# A nanobody against a DUF86 domain-containing protein

The nanobody covers a largely helical surface of a DUF86 domain-containing protein from Gemmatimonadota, where acidic side chains mingle with hydrophobic ones and a few arginines.

Target sequence: MTSPESEARKALNRLLRAVEKSRREMESLAAAIRHAEGDDFPTDRYDEVADQLDFVTEFVHEEGRRLQNKILQAGGLEPGRVRRSST

Starting nanobody: QVQLQESGGGLVQAGGSLRLSCAASGTFASFRFMGWYRQAPGKEREFVAAISKSGSTMYADSVKGRFTISRDNAKNTVYLQMNSLKPEDTAVYYCAVFRREGFSSDIEIYWGQGTQVTVSS

Folding the sequences together gives this model.
């Protein structure tokens, strides 16, 4: 709150949560449209949206790492958080 | 499961070029996006480039204009053409492939063993 870096981190966290909410809403939408249209479901259109959400997620993670590295270079703050895989 | 086979690393002089390849195989038919990350000694692994199944690309600012990612969906293979190499590009380069079913919150990330790229001045 008291620094530009803190405000940037809060904004990145909000963006990540918004992307995850968008995934849940897109899953609900895709299920409803698939039920209504069956074999006519436009798979390529929905796959493109899924790809773009994944790119935004990776952008958020990369900006978070860049921000953390900048803080460490500016003088002895706690070690940056390492990005984790969910496998 | 999923197996990744990376190739193309090595030693090159500054200003030179290398082409990395990574073939993904296993019981899964396709991956959402594929990409490259790198890790220099004493640093965290950092994003380099990614390409989606549909061909959309994303690059780290430090490599934009010099590196080109591409993929061959029939072979499940991702490539990284690295031009105008600088000593700062020295790192172990890791292939990563991502699998997500639809819009699921679950994502599977598979990493290669890494290939060393060394750029001498």
């Amino acid at each position: 709150m008291t620094s530009p870096e803190s405000e940037a981190r809060k904004a990145l966290n909000r963006l990540l949560r918004a992307v995850e909410k968008s995934r849940r809403e897109m899953e609900s939408l895709a299920a409803a449209i698939r039920h209504a249209e069956g074999d006519d479901f436009p798979t390529d259109r929905y796959d493109e949206v899924a790809d773009q959400l994944d790119f935004v997620t990776e952008f958020v993670h990369e900006e978070g790492r860049r921000l953390q590295n900048k803080i460490l270079q500016a003088g002895g703050l706690e070690p940056g958080r390492v990005r984790r895989s969910s496998t | 499961q999923v197996q990744l086979q990376e190739s193309g690393g090595g030693l090159v002089q500054a200003g030179g070029s290398l082409r990395l390849s990574c073939a993904a195989s296993g019981t899964f038919a396709s991956f959402r996006f594929m990409g490259w990350y790198r890790q220099a000694p004493g640093k965290e692994r950092e994003f380099v480039a990614a390409i989606s199944k549909s061909g959309s690309t994303m690059y780290a600012d430090s490599v934009k204009g010099r590196f080109t990612i591409s993929r061959d969906n029939a072979k499940n293979t991702v490539y990284l053409q690295m031009n105008s190499l600088k000593p700062e590009d020295t790192a172990v380069y890791y292939c990563a492939v991502f699998r997500r079913e639809g819009f699921s919150s679950d994502i599977e990330i598979y990493w290669g063993q890494g290939t060393q790229v060394t750029v001498s001045s």

All structures and binding effects here are computed, and however plausible, none has been measured. Numbering runs sequentially along each chain and follows no antibody scheme. Edits are always to the binder, and each round is compared with the reference, the best design so far.

## Round 1: S30->G/S54->G/M58->N/F103->L

Q: What follows from these edits across all three CDR loops?

A: Predicted binding is weaker, and the variant cannot be placed reliably. In the reference, CDR2's S54 hydrogen-bonds to target E48, and M58 rests on target F55 and E58. CDR3's F103 lies against target R23, M26, E27, Y46, V49, A50 and L53, a largely hydrophobic pocket. S30 has no stable partner. Any of the edits could be responsible.

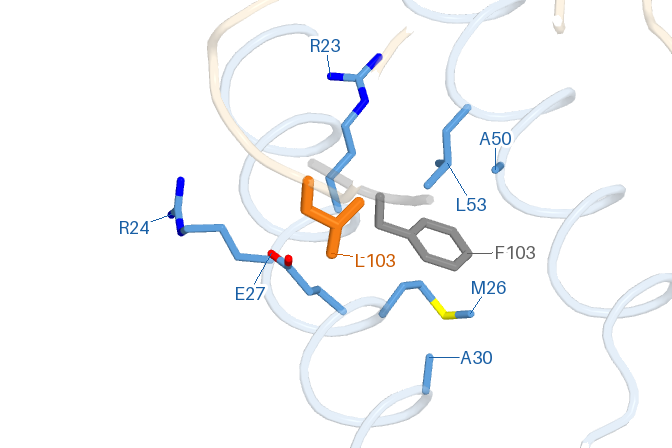
F103->L overlaid on the reference pose near target M26, A50 and L53, with the old side chain gray, the new one orange and target residues blue. Dashes in these pictures mark polar contacts in a single prediction; the discussion ignores those that don't recur across predictions.

## Round 2: S52->H/F103->R/I109->Q

Q: How do three polar replacements fare?

A: Predicted affinity decreases, with no dependable pose. Histidine may crowd target D51 and F55, where the small S52 sits, and arginine brings charge to the greasy site of F103. I109 only grazes target T87.

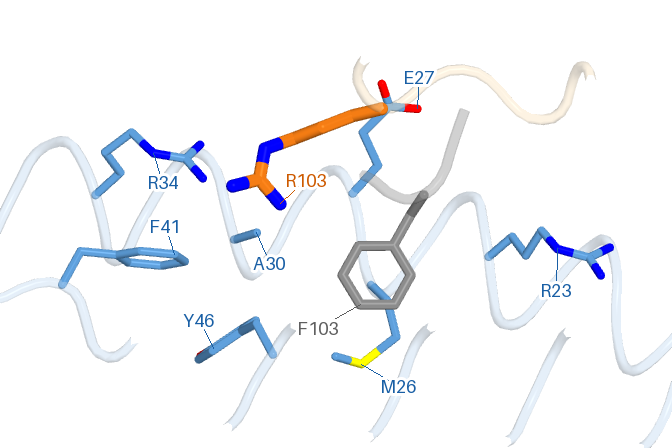
F103->R overlaid on the reference pose near target M26, E27 and Y46.

## Round 3: G102->E/S104->A/I109->L

Q: What if CDR3 changes around F103?

A: The edits are predicted to diminish binding, and the docking becomes uncertain. All three original residues merely brush the target, so contacts explain little. Losing glycine's flexibility beside F103 is one possibility.

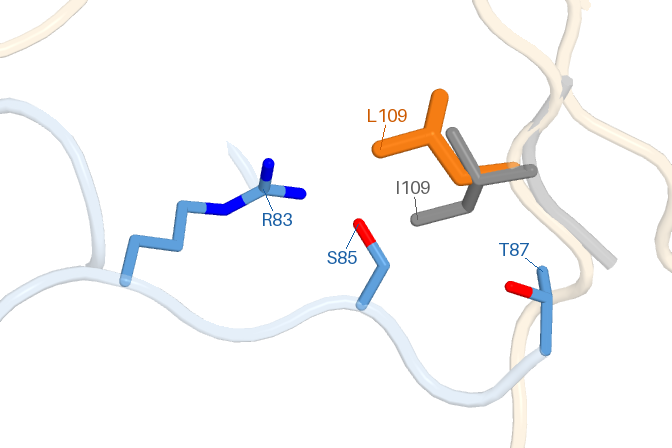
I109->L overlaid on the reference pose near target R83, S85 and T87.

## Round 4: A50->I/K53->N/F103->A/I109->H

Q: What happens when binder position 50 grows and 103 shrinks?

A: Predicted binding is weaker, without a trustworthy pose. Alanine would leave the F103 pocket mostly empty, while isoleucine may be too bulky where binder A50 meets target F55. K53 and I109 have only marginal contacts.

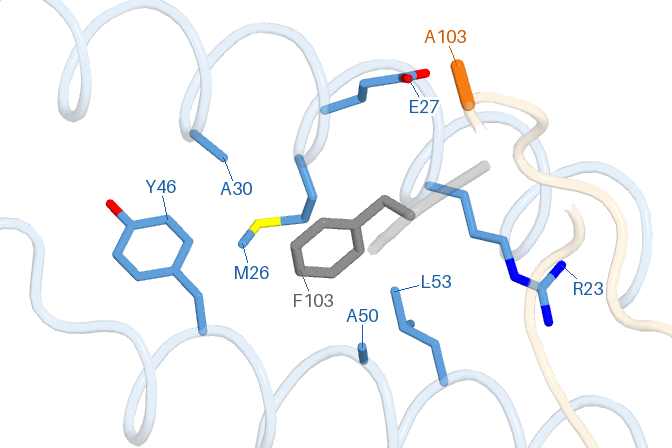
F103->A overlaid on the reference pose near target M26, Y46 and L53.

## Round 5: F103->M

Q: What does methionine alone do here?

A: Predicted affinity decreases, and no reliable complex emerges. This round isolates position 103. Methionine is hydrophobic too, so the pocket between target M26, Y46 and L53 probably favors the broad, rigid shape of the ring.

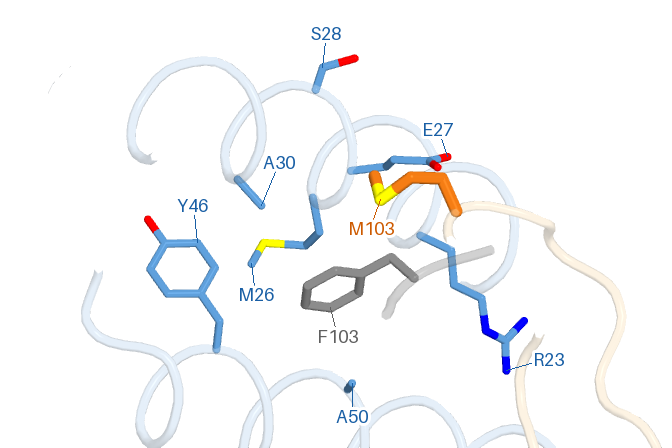
F103->M overlaid on the reference pose near target M26, Y46 and A50.

## Round 6: F33->R

Q: How does arginine compare with phenylalanine in CDR1?

A: Predicted binding is far stronger, and this design becomes the reference. F33 leans on target D54 and F55. R33 keeps the F55 contact and hydrogen-bonds to the backbone of D54, while binder R100 gains a salt bridge to target D51. Arginine likely suits this acidic stretch by pairing a long nonpolar stem with a positive tip.

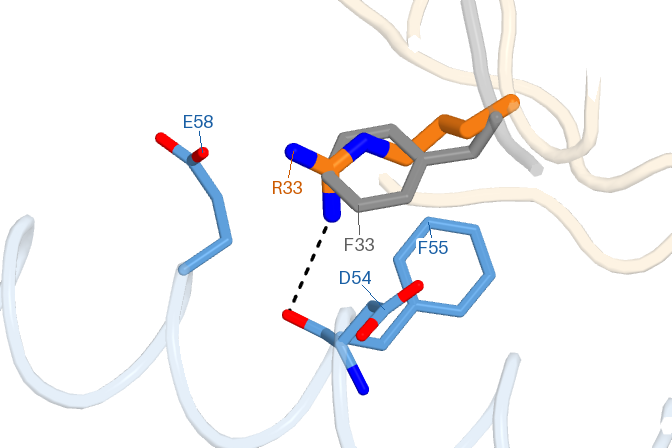
F33->R beside target D54, F55 and E58.

## Round 7: S56->K/R100->K/F103->L/S104->A

Q: What comes of two lysines and two smaller side chains?

A: Predicted affinity decreases sharply, leaving the pose unresolved. In the reference, S56 hydrogen-bonds to target Q52, R100 forms salt bridges with target D51 and D54, and S104 makes a backbone hydrogen bond with target R23. Lysine keeps R100's charge but not its geometry, and the F103 ring goes too, so the cause is ambiguous.

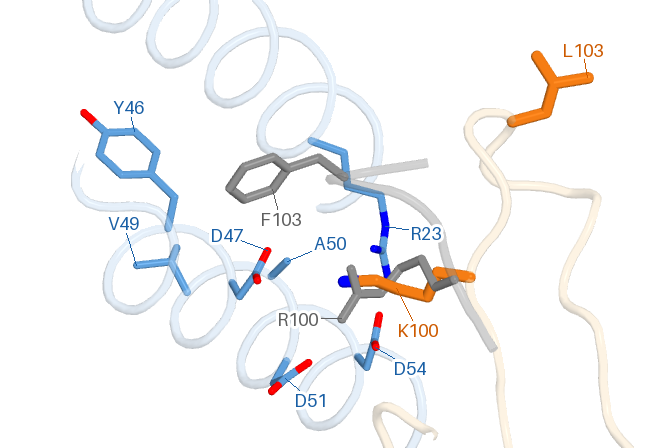
F103->L/R100->K overlaid on the reference pose near target Y46, D51 and D54.

## Round 8: M58->N/E101->D/I107->R

Q: What do two shorter side chains and another arginine bring?

A: They are predicted to boost binding, and all three enter the reference. I107 hardly reaches the target, whereas R107 forms a salt bridge with target D54 and lies against target R23 despite their like charges. Unlike E101, D101 engages the target, through a backbone hydrogen bond with D47. N58 keeps methionine's contact with target F55 but drops E58 and F59.

The pose also shifts: binder R32 trades its salt bridge with target D47 for one with D54, R33 pairs with target E58, and R100 pairs with target D44. Better charge matching may explain the gain, though no edit is isolated.

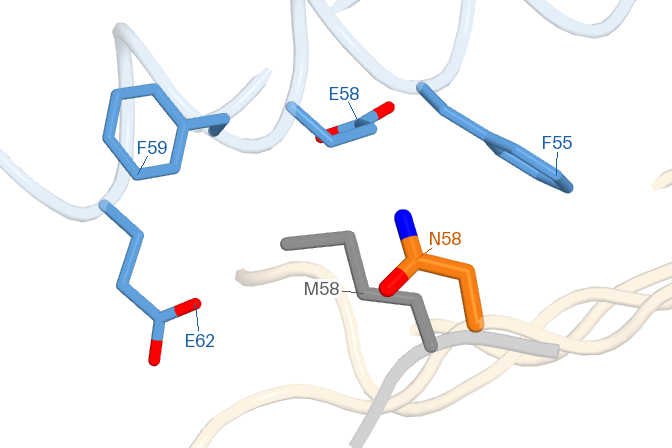
M58->N near target F55, E58 and F59.

## Round 9: N58->A/R100->K/F103->M

Q: How does this trio compare with the new reference?

A: Predicted binding is much weaker. A58 still meets target F55, and K100 keeps the salt bridge to target D44. M103 retains target M26, Y46 and A50 but loses E27, V49 and L53. Incomplete filling of the pocket is a likely contributor, consistent with round 5.

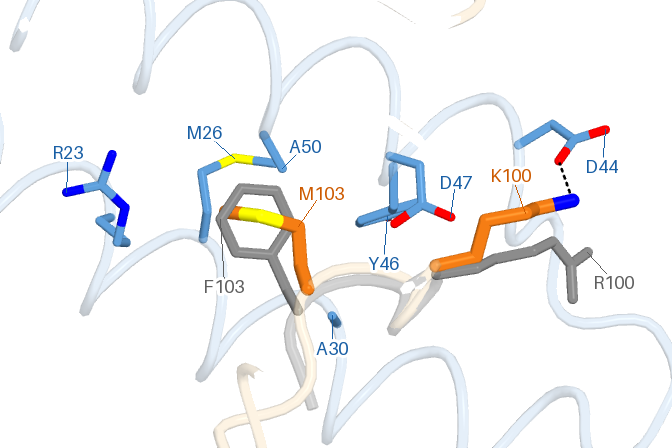
F103->M/R100->K near target M26, D44 and Y46.

## Round 10: F31->L/N58->A/F103->L/R107->F

Q: What is the effect of four nonpolar replacements?

A: Predicted affinity decreases steeply, and the nanobody shifts position. L103 loses the pocket, A58 leaves target F55, and F107 touches target T57 in place of the D54 salt bridge. Position 31 has no lasting contact either way. Removing ring and charge together probably unseats CDR3.

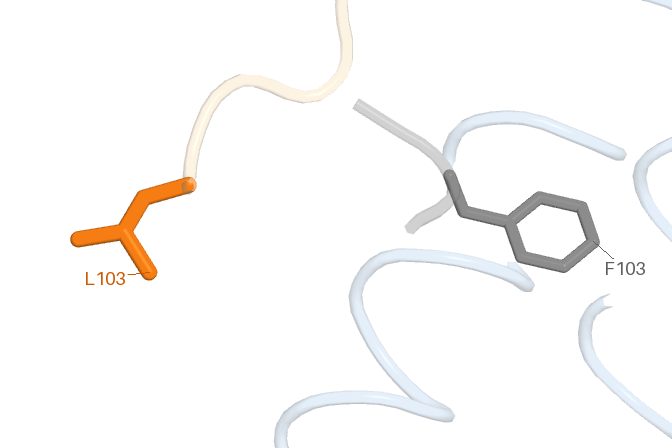
F103->L with the old binder overlaid on the new pose, and no target residue near enough to draw.

## Round 11: R33->G/S52->R/S56->A/D101->E

Q: What if an arginine leaves CDR1 and another appears in CDR2?

A: The set is predicted to diminish binding greatly, and no pose is convincing. Glycine cannot reproduce R33's salt bridge to target E58, and arginine may not fit where S52 sits against target D51. The edits at 56 and 101, beside target F55 and D47, could also contribute.

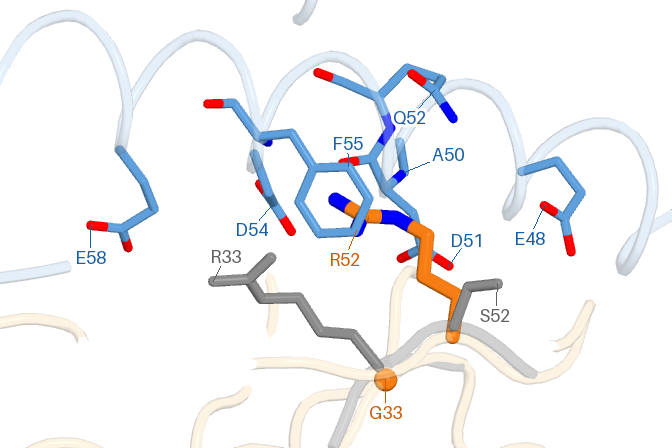
S52->R/R33->G overlaid on the reference pose near target D51, D54 and E58.

## Round 12: R33->Y/S56->F/S104->W/S105->N

Q: How do three aromatics and an asparagine fare?

A: Predicted binding is far weaker, with the placement in doubt. Tyrosine lacks the charge R33 offers target E58. The three serines only skim target F55, R34 and E27, and larger replacements may not fit.

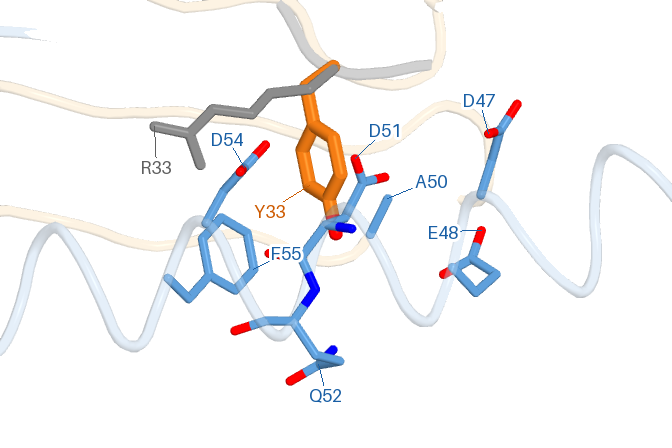
R33->Y overlaid on the reference pose near target D51, D54 and F55.

## Round 13: F28->I/S30->G/S56->T

Q: What do two CDR1 edits and an extra methyl in CDR2 do?

A: Predicted affinity is about unchanged, so the reference stays. Positions 28 and 30 have no stable target contact before or after. T56 sits more fully against target F55 than serine does, without evident benefit.

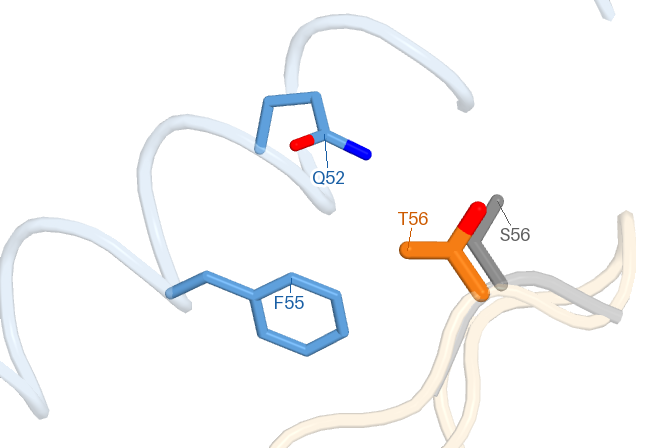
S56->T beside target Q52 and F55.

## Round 14: S56->F/Y59->H/R100->H/F103->I

Q: What results from these CDR2 and CDR3 edits?

A: Predicted affinity decreases markedly, and the complex is poorly defined. Mostly neutral histidine is unlikely to keep R100's salt bridge to target D44, and isoleucine lacks the F103 ring. F56 adds bulk near target F55, while Y59 has no regular partner.

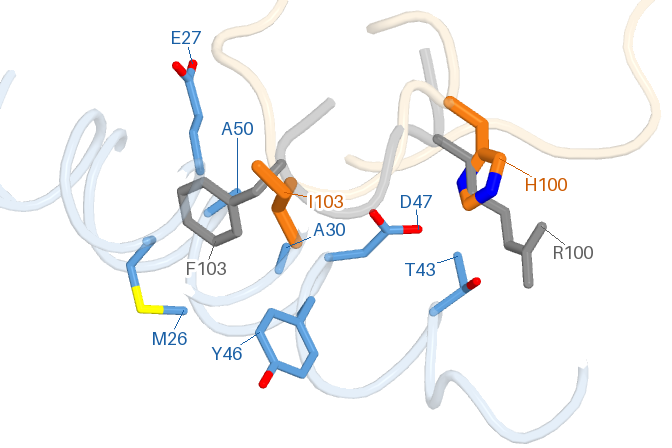
F103->I/R100->H near target M26, T43 and Y46.

## Round 15: R33->F/S54->G/F103->L/R107->F

Q: What if phenylalanine returns to position 33 alongside three other edits?

A: Predicted binding is much weaker, with no credible docking. The edits remove the groups that form salt bridges with target E58 and D54, the hydrogen bond to target E48 and the ring in the pocket. Their shares cannot be separated.

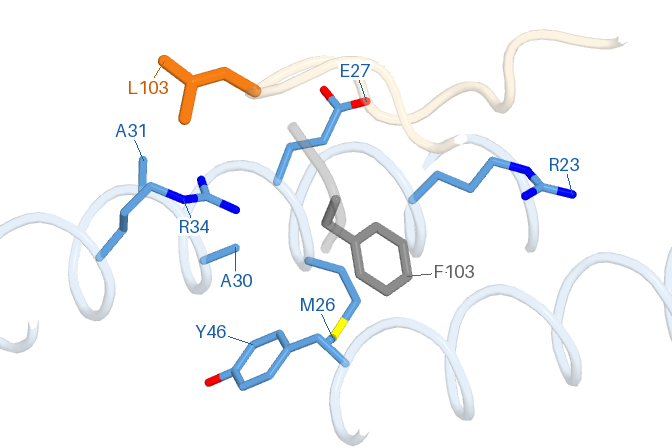
F103->L overlaid on the reference pose near target M26, E27 and Y46.

## Round 16: R107->F

Q: What does this edit do by itself?

A: It is predicted to diminish binding severely, and the pose becomes unreliable. Phenylalanine could lie against target R23 but cannot pair with target D54. That suggests the charge matters here, and that this edit contributes to the losses in rounds 10 and 15.

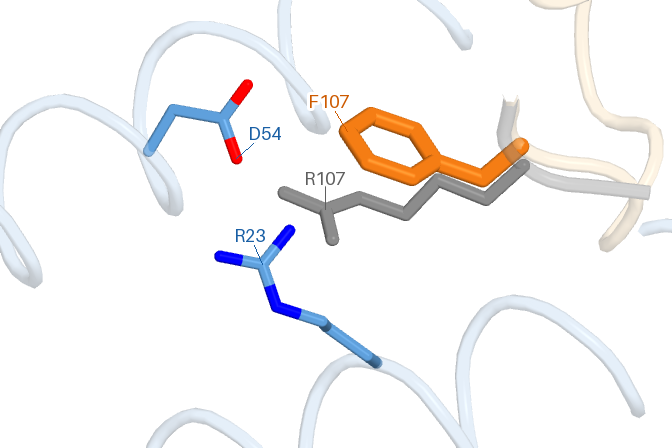
R107->F overlaid on the reference pose near target R23 and D54.

## Round 17: S30->G/F31->I/R99->L/S104->G

Q: What comes of editing four residues with little target contact?

A: Predicted affinity increases, and all four edits are kept. Positions 30, 31 and 99 still have no stable partner, and G104, like serine, only brushes target R34. Binder D101 gains a salt bridge to R34 and contact with target T43, while binder S54 loses its hydrogen bond to target E48. The benefit may come indirectly from loop shape, but no single edit can be credited.

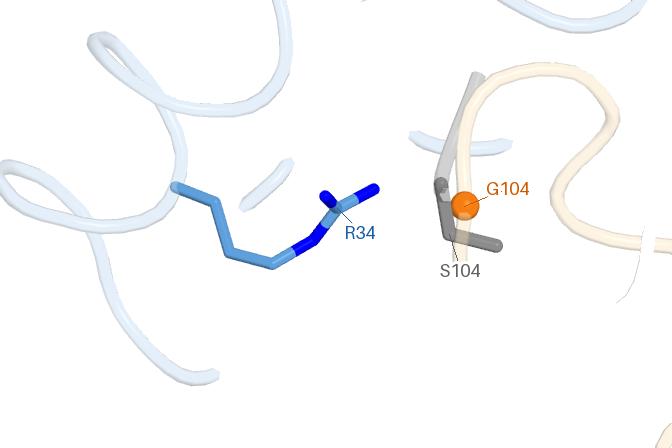
S104->G beside target R34.

## The final design

The best design carries S30->G/F31->I/F33->R/M58->N/R99->L/E101->D/S104->G/I107->R. Its predicted binding is far stronger than the starting nanobody's, and its interface is modelled with confidence.

Final sequence: QVQLQESGGGLVQAGGSLRLSCAASGTFAGIRRMGWYRQAPGKEREFVAAISKSGSTNYADSVKGRFTISRDNAKNTVYLQMNSLKPEDTAVYYCAVFLRDGFGSDREIYWGQGTQVTVSS

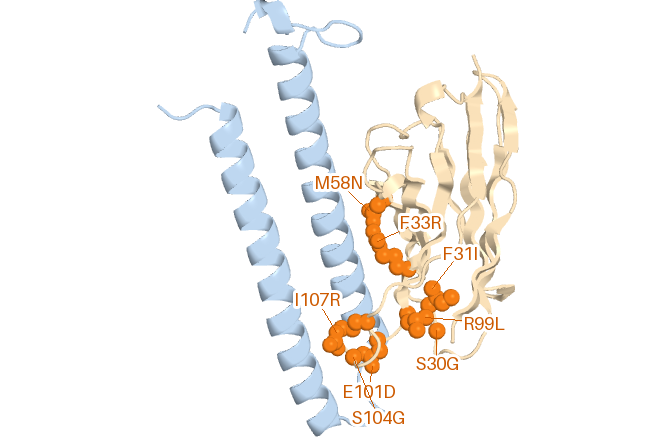
The final complex, with the target pale blue, the binder pale orange and side chains that differ from the start as orange spheres.

## What this target wants

The predictions favor phenylalanine at binder position 103, filling the pocket of target M26, Y46, V49, A50 and L53. They also favor arginines along the acidic surface. In the final model, binder R32 pairs with target D51 and D54, R33 with E58, R100 with D44, and R107 with E27, having left D54. Single edits support F103, R33 and R107 most directly.

Around this core, binder D101 pairs with target R34 and binder N58 rests on target F55, though neither is tested alone. The predictions argue against replacing the ring at 103 or putting aromatics at 33 or 107. Bulky residues at binder positions 50, 52 and 56 also merit caution, although they appear only alongside other edits.